User: The target is a bacterial phosphoesterase: MILAVMGDSHDHRRPLVAAVKRAMDEGAQALFHLGDLVSPFMLDILKDFPSRIYLVIGNNDGDPLTVSRMIPQECPQIREYARSITVDIEDLRVAAFHYPTFARSIAACGDFQIVLYGHTHKFSERRIGDTLLLNPGDLMGLHEEMSFCLIDTETMEVRRLFVS
The starting minibinder is: MFSKEQQEKIYKIFKDQLKKLLDLYLKVKDKNPEKAKEYLQEFFEYYDEAYYFMYKKGFDNAKKFFEFFESLKKKINQ

Folding the sequences together gives this model.
């Protein structure tokens, strides 16, 4: 299974559109957005992804009530919208958060195969024990070229893809 | 679901990290105000994330973690 992992899009419509389209073209069957989507209007872009979506609440997501009300009507494929997401994908336990220090703590627990985070606007791929700890970069280009990631759950390989 | 053993292991990891963040703040609070502010913000954010996780997952020691956090907060202004 291919997981798409992206975040920190901060109302940047064109990069988010490009990332979602590329994830679909690559056959992603789940999409994680790791927070700082920001405006509820950005759901309009996420709804083009036809499979399950997991949406983390980040520090700049200032209107979570509006997003929560919109999800059942506009983007019901968002299976979870929360500050802290844990989900089983096949036989893998996946956790998703916005903040790096908390994500590192969870990765160190050894209870998950994949731990995802955002916030830093910097790509990072690490292993803590047998746990993959991944930040896909951002979709605004704050510090680095804009990127997102694909994870192949059968091989546990990460592909970093750049958008413009 | 987390077993009682897993809950205690996770609780200790959260306590230790929370202590580290406070200690970093205390080391710089009179020397580098901007860095001190960053560590203190991270201290509160980490607590909030950890408590939320423990609460949502039904940890028996979430209340004990809150009490520990409250005890650490008293050192911020000392």
């Amino acid at each position: 299974m291919i997981l798409a992992v992206m975040g920190d899009s901060h109302d940047h419509r064109r990069p988010l559109v490009a990332a979602v389209k590329r994830a679909m073209d690559e056959g992603a069957q789940a999409l994680f957005h790791l927070g700082d989507l920001v405006s509820p209007f950005m759901l309009d872009i996420l709804k083009d992804f036809p499979s399950r979506i997991y949406l983390v609440i980040g520090n700049n997501d200032g209107d979570p009530l509006t997003v929560s009300r919109m999800i059942p009507q506009e983007c019901p494929q968002i299976r979870e919208y929360a500050r802290s997401i844990t989900v089983d994908i096949e036989d893998l336990r996946v956790a998703a958060f916005h903040y790096p220090t908390f994500a590192r703590s969870i990765a160190a627990c050894g209870d998950f195969q994949i731990v995802l985070y955002g916030h830093t606007h910097k790509f990072s791929e690490r292993r803590i024990g047998d746990t993959l700890l991944l930040n896909p970069g951002d979709l605004m280009g704050l510090h680095e070229e804009m990127s997102f990631c694909l994870i192949d759950t059968e091989t546990m390989e990460v592909r970093r893809l750049f958008v413009s | 679901m987390f077993s009682k053993e897993q809950q205690e292991k996770i609780y200790k990891i959260f306590k230790d990290q929370l202590k580290k963040l406070l200690d970093l703040y205390l080391k710089v609070k009179d020397k580098n105000p901007e860095k001190a502010k960053e560590y203190l913000q991270e201290f509160f954010e980490y607590y909030d994330e950890a408590y939320y996780f423990m609460y949502k997952k039904g940890f028996d020691n979430a209340k004990k973690f809150f009490e520990f956090f409250e005890s650490l907060k008293k050192k911020i202004n000392q």

Advisor: All the structures and binding changes discussed here come from computation, and none is an experimental observation.

User: The first trial is E45→R/A50→E, in the binder's second helix. What happens?

Advisor: Predicted binding is greatly reduced, so the starting design remains the running best. Binder A50 lies against target F102, while E45 only grazes target Y99. The variant cannot be placed reliably, leaving its contacts unknown. Forcing a larger, charged side chain against a phenyl ring is a plausible cause, though the charge reversal at 45 may contribute.

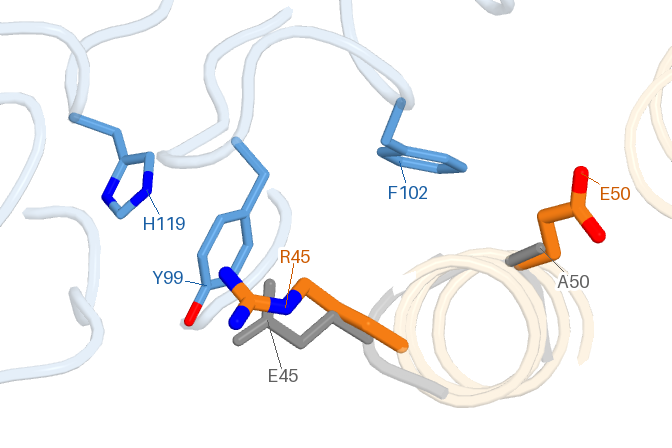
A50→E and E45→R near target Y99, F102 and H119, with old side chains gray, new ones orange and target residues blue. Dashes in these pictures mark polar contacts in a single prediction; a bond that most other predictions lack is treated as absent in the text.

User: What about Y46→F/F68→Y?

Advisor: The pair ranks worse and is dropped. Binder Y46 rests against target T101, F102 and S105, and hydrogen-bonds to S105. Phenylalanine keeps the packing but lacks the hydroxyl for that bond. Position 68, in the third helix, stays off the target with either residue, although an effect on the binder's fold cannot be excluded.

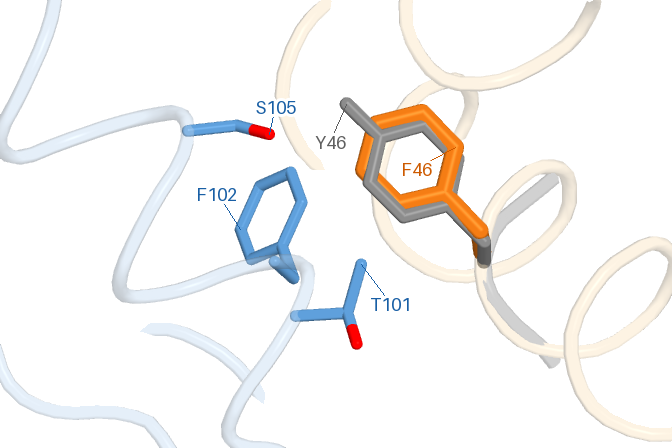
Y46→F beside target T101, F102 and S105.

User: How does I10→V/I13→F do, in the first helix?

Advisor: The modelled interaction gets weaker, and neither substitution is kept. Valine at 10 still touches target C109, but the ring at 13 trades target S105 for A108 while retaining C109. Binder Q6 also loses its hydrogen bond to target D111, and binder F14 leaves S105, suggesting that the helix sits differently.

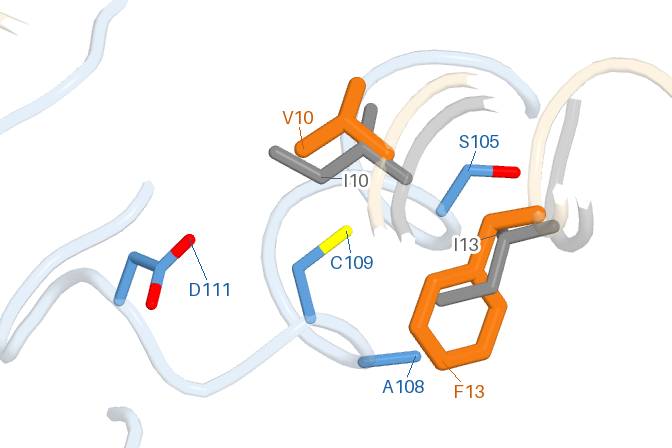
I13→F and I10→V with target S105, A108, C109 and D111.

User: And F2→N/F53→V?

Advisor: The calculation disfavors it, so the start stands. Binder F2, in the opening loop, leans on target D111 and F112, and asparagine lets go of both. F53, in the second helix, fills a hydrophobic patch of target F97, F102 and I106, whereas valine hardly reaches F102. The salt bridge from binder D48 to target R83 goes too, as does binder K9's hydrogen bond to the target C109 backbone. Losing either ring could explain the decline.

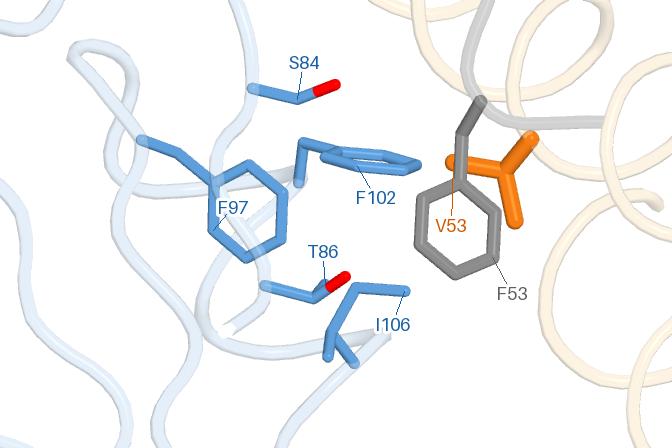
F53→V facing target S84, T86, F97, F102 and I106.

User: What does Q6→R/Y46→H do?

Advisor: Predicted binding is essentially unchanged, and the start is retained. Arginine turns position 6's hydrogen bond with target D111 into a salt bridge. Histidine stays against target T101 and F102 but loses S105, and binder K9's backbone bond disappears. Gains and losses may cancel, or the S105 hydrogen bond may simply be dispensable.

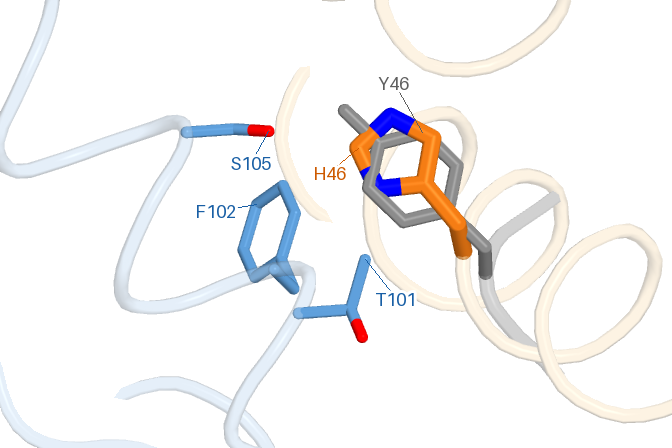
Y46→H alongside target T101, F102 and S105.

User: Next is Q6→L/F14→Y.

Advisor: This one ranks worse and is set aside. Leucine touches target C109 and D111 but cannot hydrogen-bond to the carboxylate. Tyrosine keeps F14's contacts with target F102, S105 and I106, while bringing a hydroxyl into largely nonpolar surroundings. Either mismatch of polarity could be responsible.

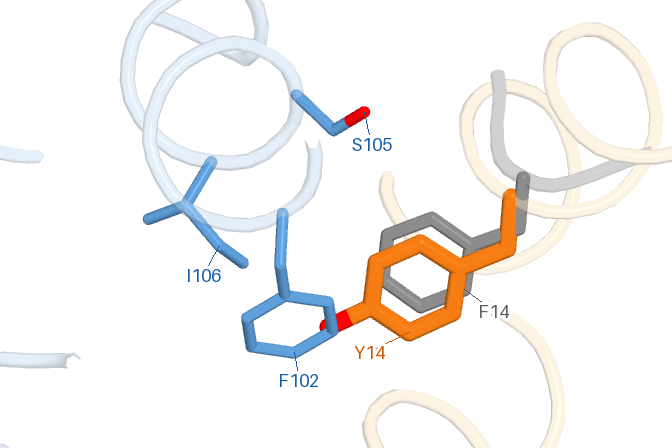
F14→Y next to target F102, S105 and I106.

User: How about Y52→L/F53→M?

Advisor: Predicted binding is reduced, so the running best is the same. Binder Y52 lies along target R83 and S84, which leucine fails to engage. Methionine holds target F102 and I106 but misses F97, and binder D48's salt bridge is lost. Flat rings seem to cover this surface better than aliphatic chains.

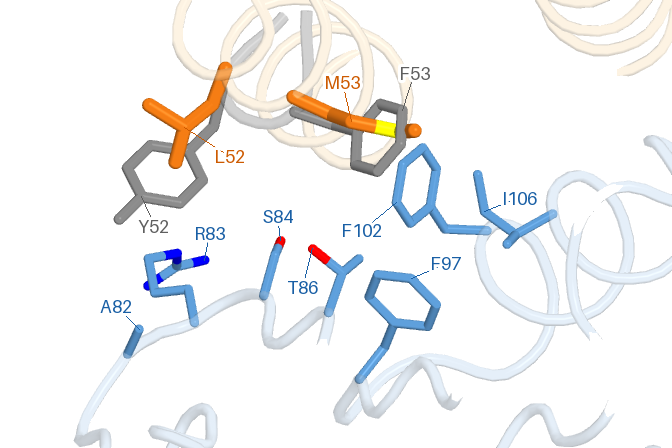
F53→M and Y52→L with target A82, R83, S84, T86, F97, F102 and I106.

User: What comes of E45→D/Y46→F?

Advisor: The modelled interaction weakens, and the pair is discarded. The shorter aspartate gives up a faint contact with target Y99, and phenylalanine again packs without bonding to target S105. Both trials containing Y46→F rank worse, which casts suspicion on it. Yet the histidine variant loses the same bond without a net penalty, so that bond alone is an incomplete explanation.

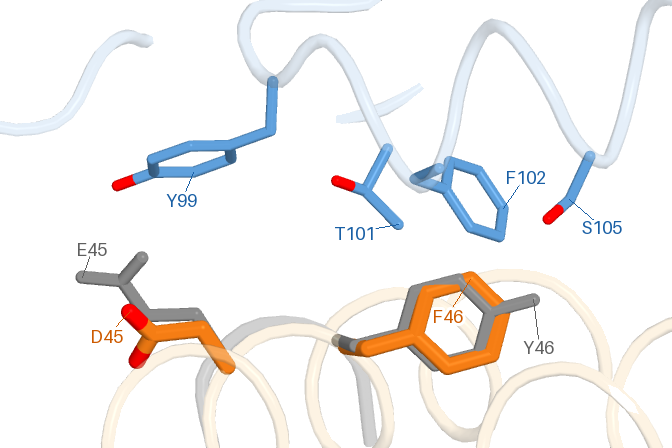
Y46→F and E45→D near target Y99, T101, F102 and S105.

User: And I13→S/Y46→H?

Advisor: It ranks far worse and is not carried forward. No dependable complex emerges. Binder I13 normally covers target S105 and C109, and a small polar serine would offer little of that surface. Since H46 is tolerated alongside R6, serine is the likelier culprit, though it is not tested alone.

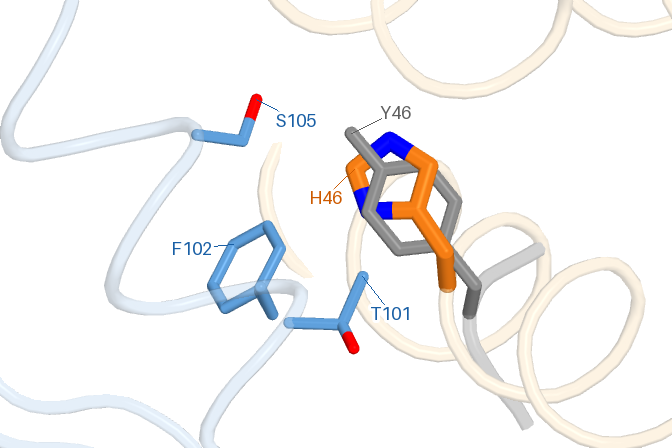
Y46→H with target T101, F102 and S105.

User: What is the result of F2→L/E42→R?

Advisor: The calculation strongly disfavors it, leaving the start in place. The binder has no trustworthy bound position, so only the old contacts offer clues. Leucine removes the ring that meets target D111 and F112. Arginine replaces a second-helix glutamate that hydrogen-bonds to target T101, swapping an acceptor for a long, positively charged donor.

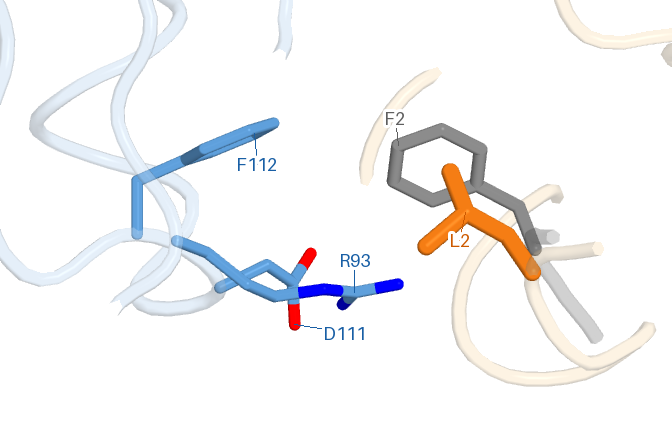
F2→L near target R93, D111 and F112.

User: How does E42→A/F53→A fare?

Advisor: Predicted binding drops sharply, and both substitutions are rejected. The model cannot settle on an arrangement. Alanines would remove both the hydrogen bond to target T101 and the ring covering target F97, F102 and I106, probably loosening the second helix at widely separated points.

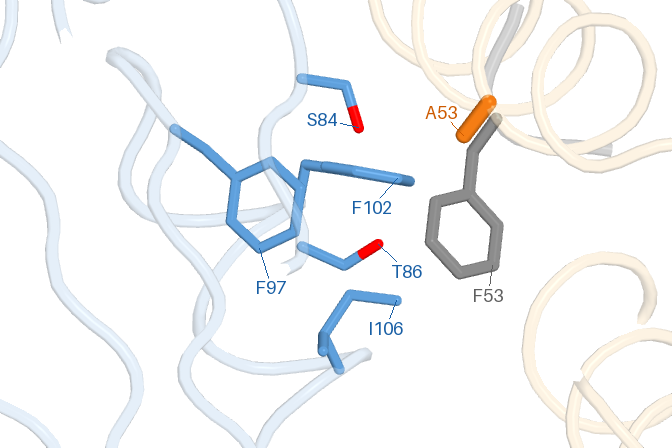
F53→A opposite target S84, T86, F97, F102 and I106.

User: What about I10→T/Q17→M?

Advisor: Predicted binding is improved, and this becomes the running best. Both positions are in the first helix and keep their partners: threonine touches target C109 as isoleucine does, and methionine touches target T101 as glutamine does. The contacts do not explain the gain, and neither substitution can be credited separately.

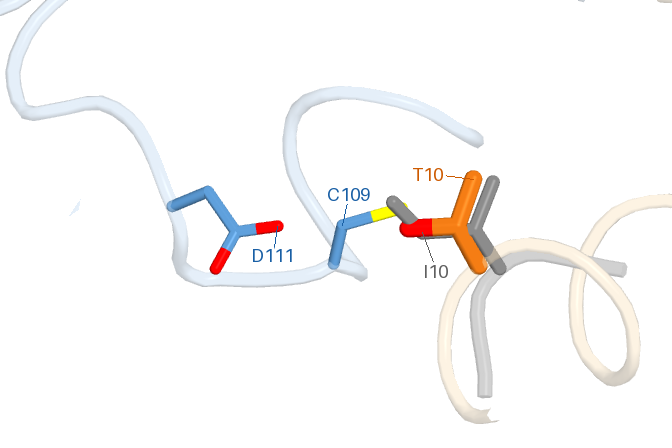
I10→T beside target C109 and D111.

User: On that background, what does Q6→R/E42→S do?

Advisor: It ranks worse, so the T10/M17 design stays. Arginine again forms a salt bridge with target D111, but serine does not reach target T101, and binder E49 loses its salt bridge to target R83. With R6 tolerated earlier, the loss of E42 looks more suspect.

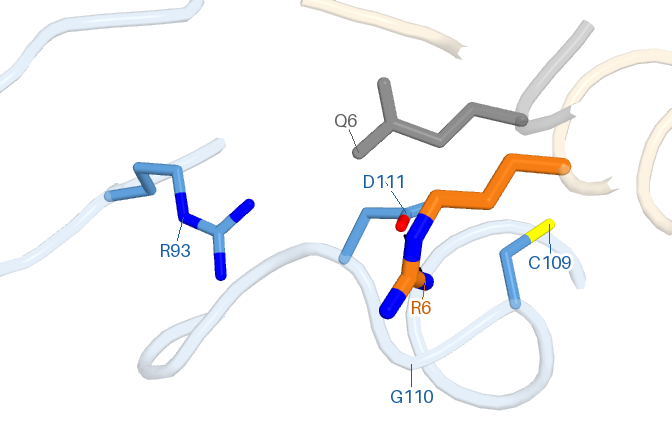
Q6→R with target R93, C109, G110 and D111.

User: And F14→L/Y46→H?

Advisor: The ranking is about level, and the running best is retained. Leucine keeps target F102 but loses S105 and I106, while histidine keeps T101 and F102 and loses S105. That so much contact can go without a clear penalty suggests that covering F102 matters more here than reaching S105.

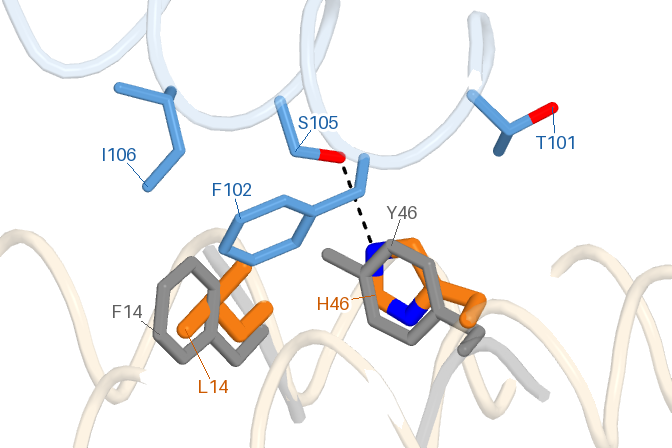
Y46→H and F14→L with target T101, F102, S105 and I106.

User: What happens with Q6→V/F14→Y?

Advisor: The modelled interaction gets much weaker, and the pair is dropped. The complex is too uncertain to read contacts from. Valine cannot replace Q6's hydrogen bond to target D111 and is a poor helix former, while tyrosine again adds a hydroxyl near target F102 and I106. Both trials with Y14 also make position 6 nonpolar, so the effects cannot be separated.

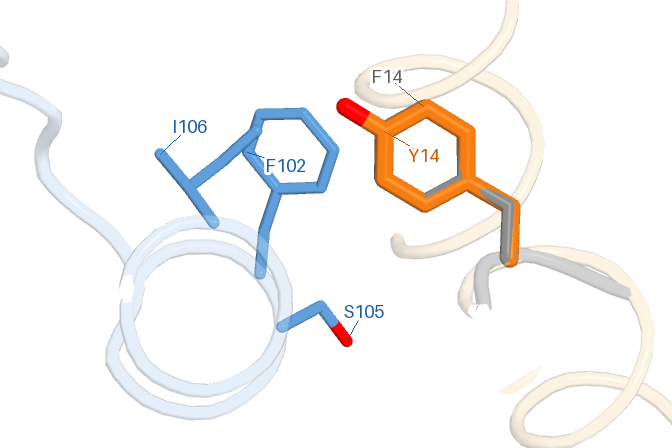
F14→Y laid onto the earlier design's pose, with target F102, S105 and I106.

User: How about Y46→K/F53→R?

Advisor: This ranks far worse and is not adopted. No credible binding geometry is found. Both original rings lie against target F102, and flexible, charged replacements would probably be costly to bury there. Nearby target R83 might also repel them.

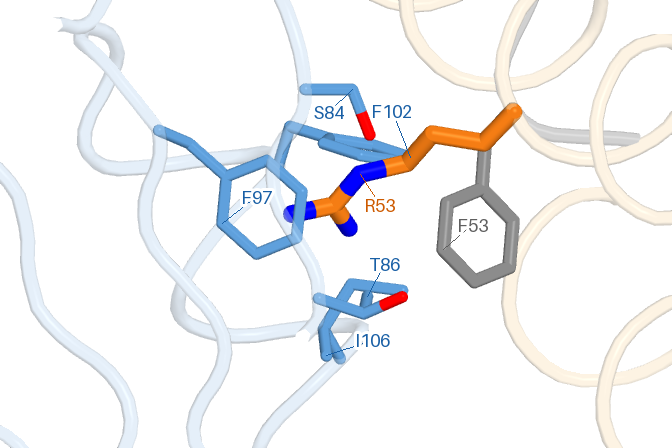
F53→R laid onto the earlier design's pose, with target S84, T86, F97, F102 and I106.

User: What does M1→G/T10→Y give?

Advisor: The calculation favors it, making it the new running best. Where threonine touches only target C109, tyrosine spans I106, C109 and D111 and hydrogen-bonds to D111. Binder K9 gains a salt bridge to D111, while binder F2 loses contact with that residue. Position 1 stays clear of the target either way, so tyrosine's reach and polar tip are the likelier explanation, although not an isolated one.

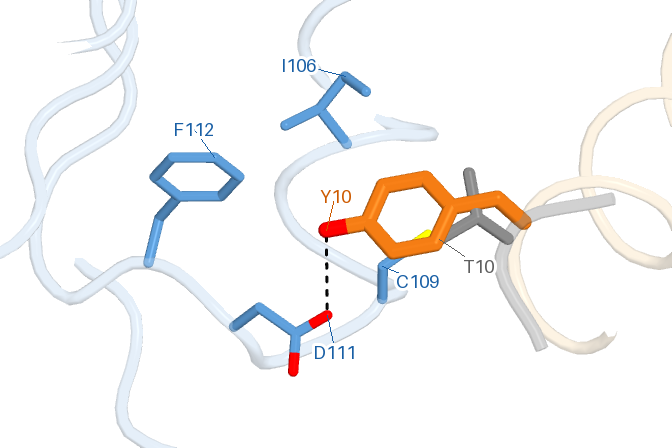
T10→Y with target I106, C109, D111 and F112.

User: And M17→Q/E49→M?

Advisor: The modelled interaction gets stronger, and both substitutions are kept. Position 17 returns to glutamine, still against target T101. In the second helix, E49 forms a salt bridge with target R83 and touches Y99 and F102; methionine gives up the bridge and Y99 to lie against R83, F97 and F102. Binder F53 shifts from target F97 to F112, binder I13 gains target A108, and K9's salt bridge goes. A nonpolar chain plausibly suits this aromatic patch better than a carboxylate, though the reversion may contribute.

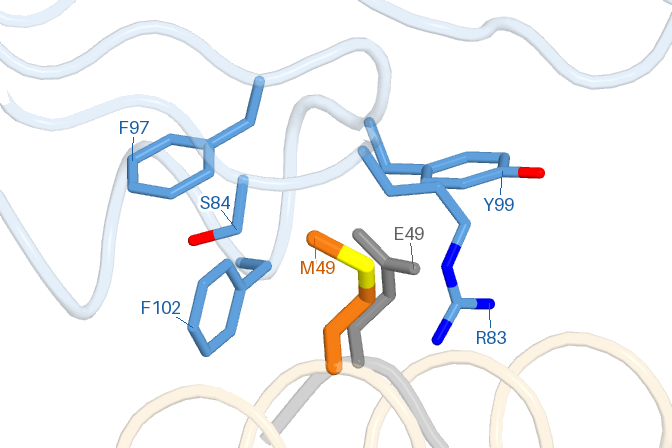
E49→M among target R83, S84, F97, Y99 and F102.

User: Which design is best overall?

Advisor: The one from that trial, which ranks far better than the start and has a confidently predicted interface. Its net substitutions are M1→G/I10→Y/E49→M.
Its sequence is: GFSKEQQEKYYKIFKDQLKKLLDLYLKVKDKNPEKAKEYLQEFFEYYDMAYYFMYKKGFDNAKKFFEFFESLKKKINQ

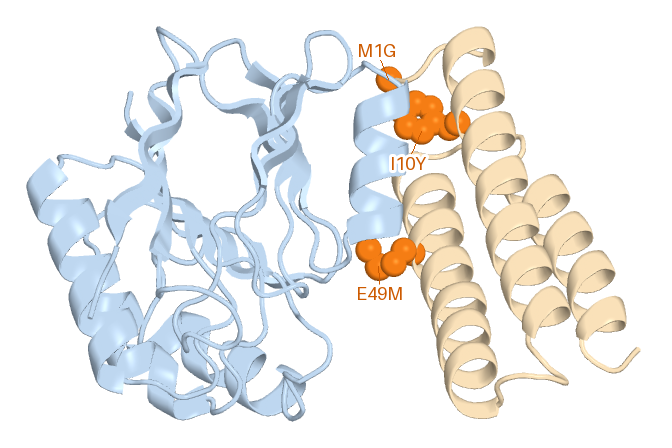
The final complex, with the target pale blue, the binder pale orange and side chains that differ from the start as orange spheres.

User: What does this target want from a binder?

Advisor: The predictions favor nonpolar cover over target F97, F102, I106 and C109, ringed by polar contacts. Because substitutions come in pairs, each single-position preference is an inference.

At the center, they favor phenylalanine at binder position 53, methionine at 49, a small alanine at 50 and isoleucine at 13. Phenylalanine at 14 and tyrosine at 46 serve well, with leucine and histidine respectively tolerated. Tyrosine suits position 10, where it joins the hydrophobic patch to target D111.

Around the rim, they favor a hydrogen-bond donor at 6 for target D111, glutamate at 42 for target T101, and aromatic rings at 2 and 52. The best design also pairs binder D48 with target R83, K56 with target E80 and K57 with target T86, though those positions are never varied.

The calculation disfavors variants that put charge at 46, 50 or 53, shrink F53, replace I13 or E42, carry phenylalanine at 46, or combine a nonpolar residue at 6 with tyrosine at 14. A salt bridge is no guarantee of better predicted binding: the best design gives one up and covers the target's aromatic patch instead.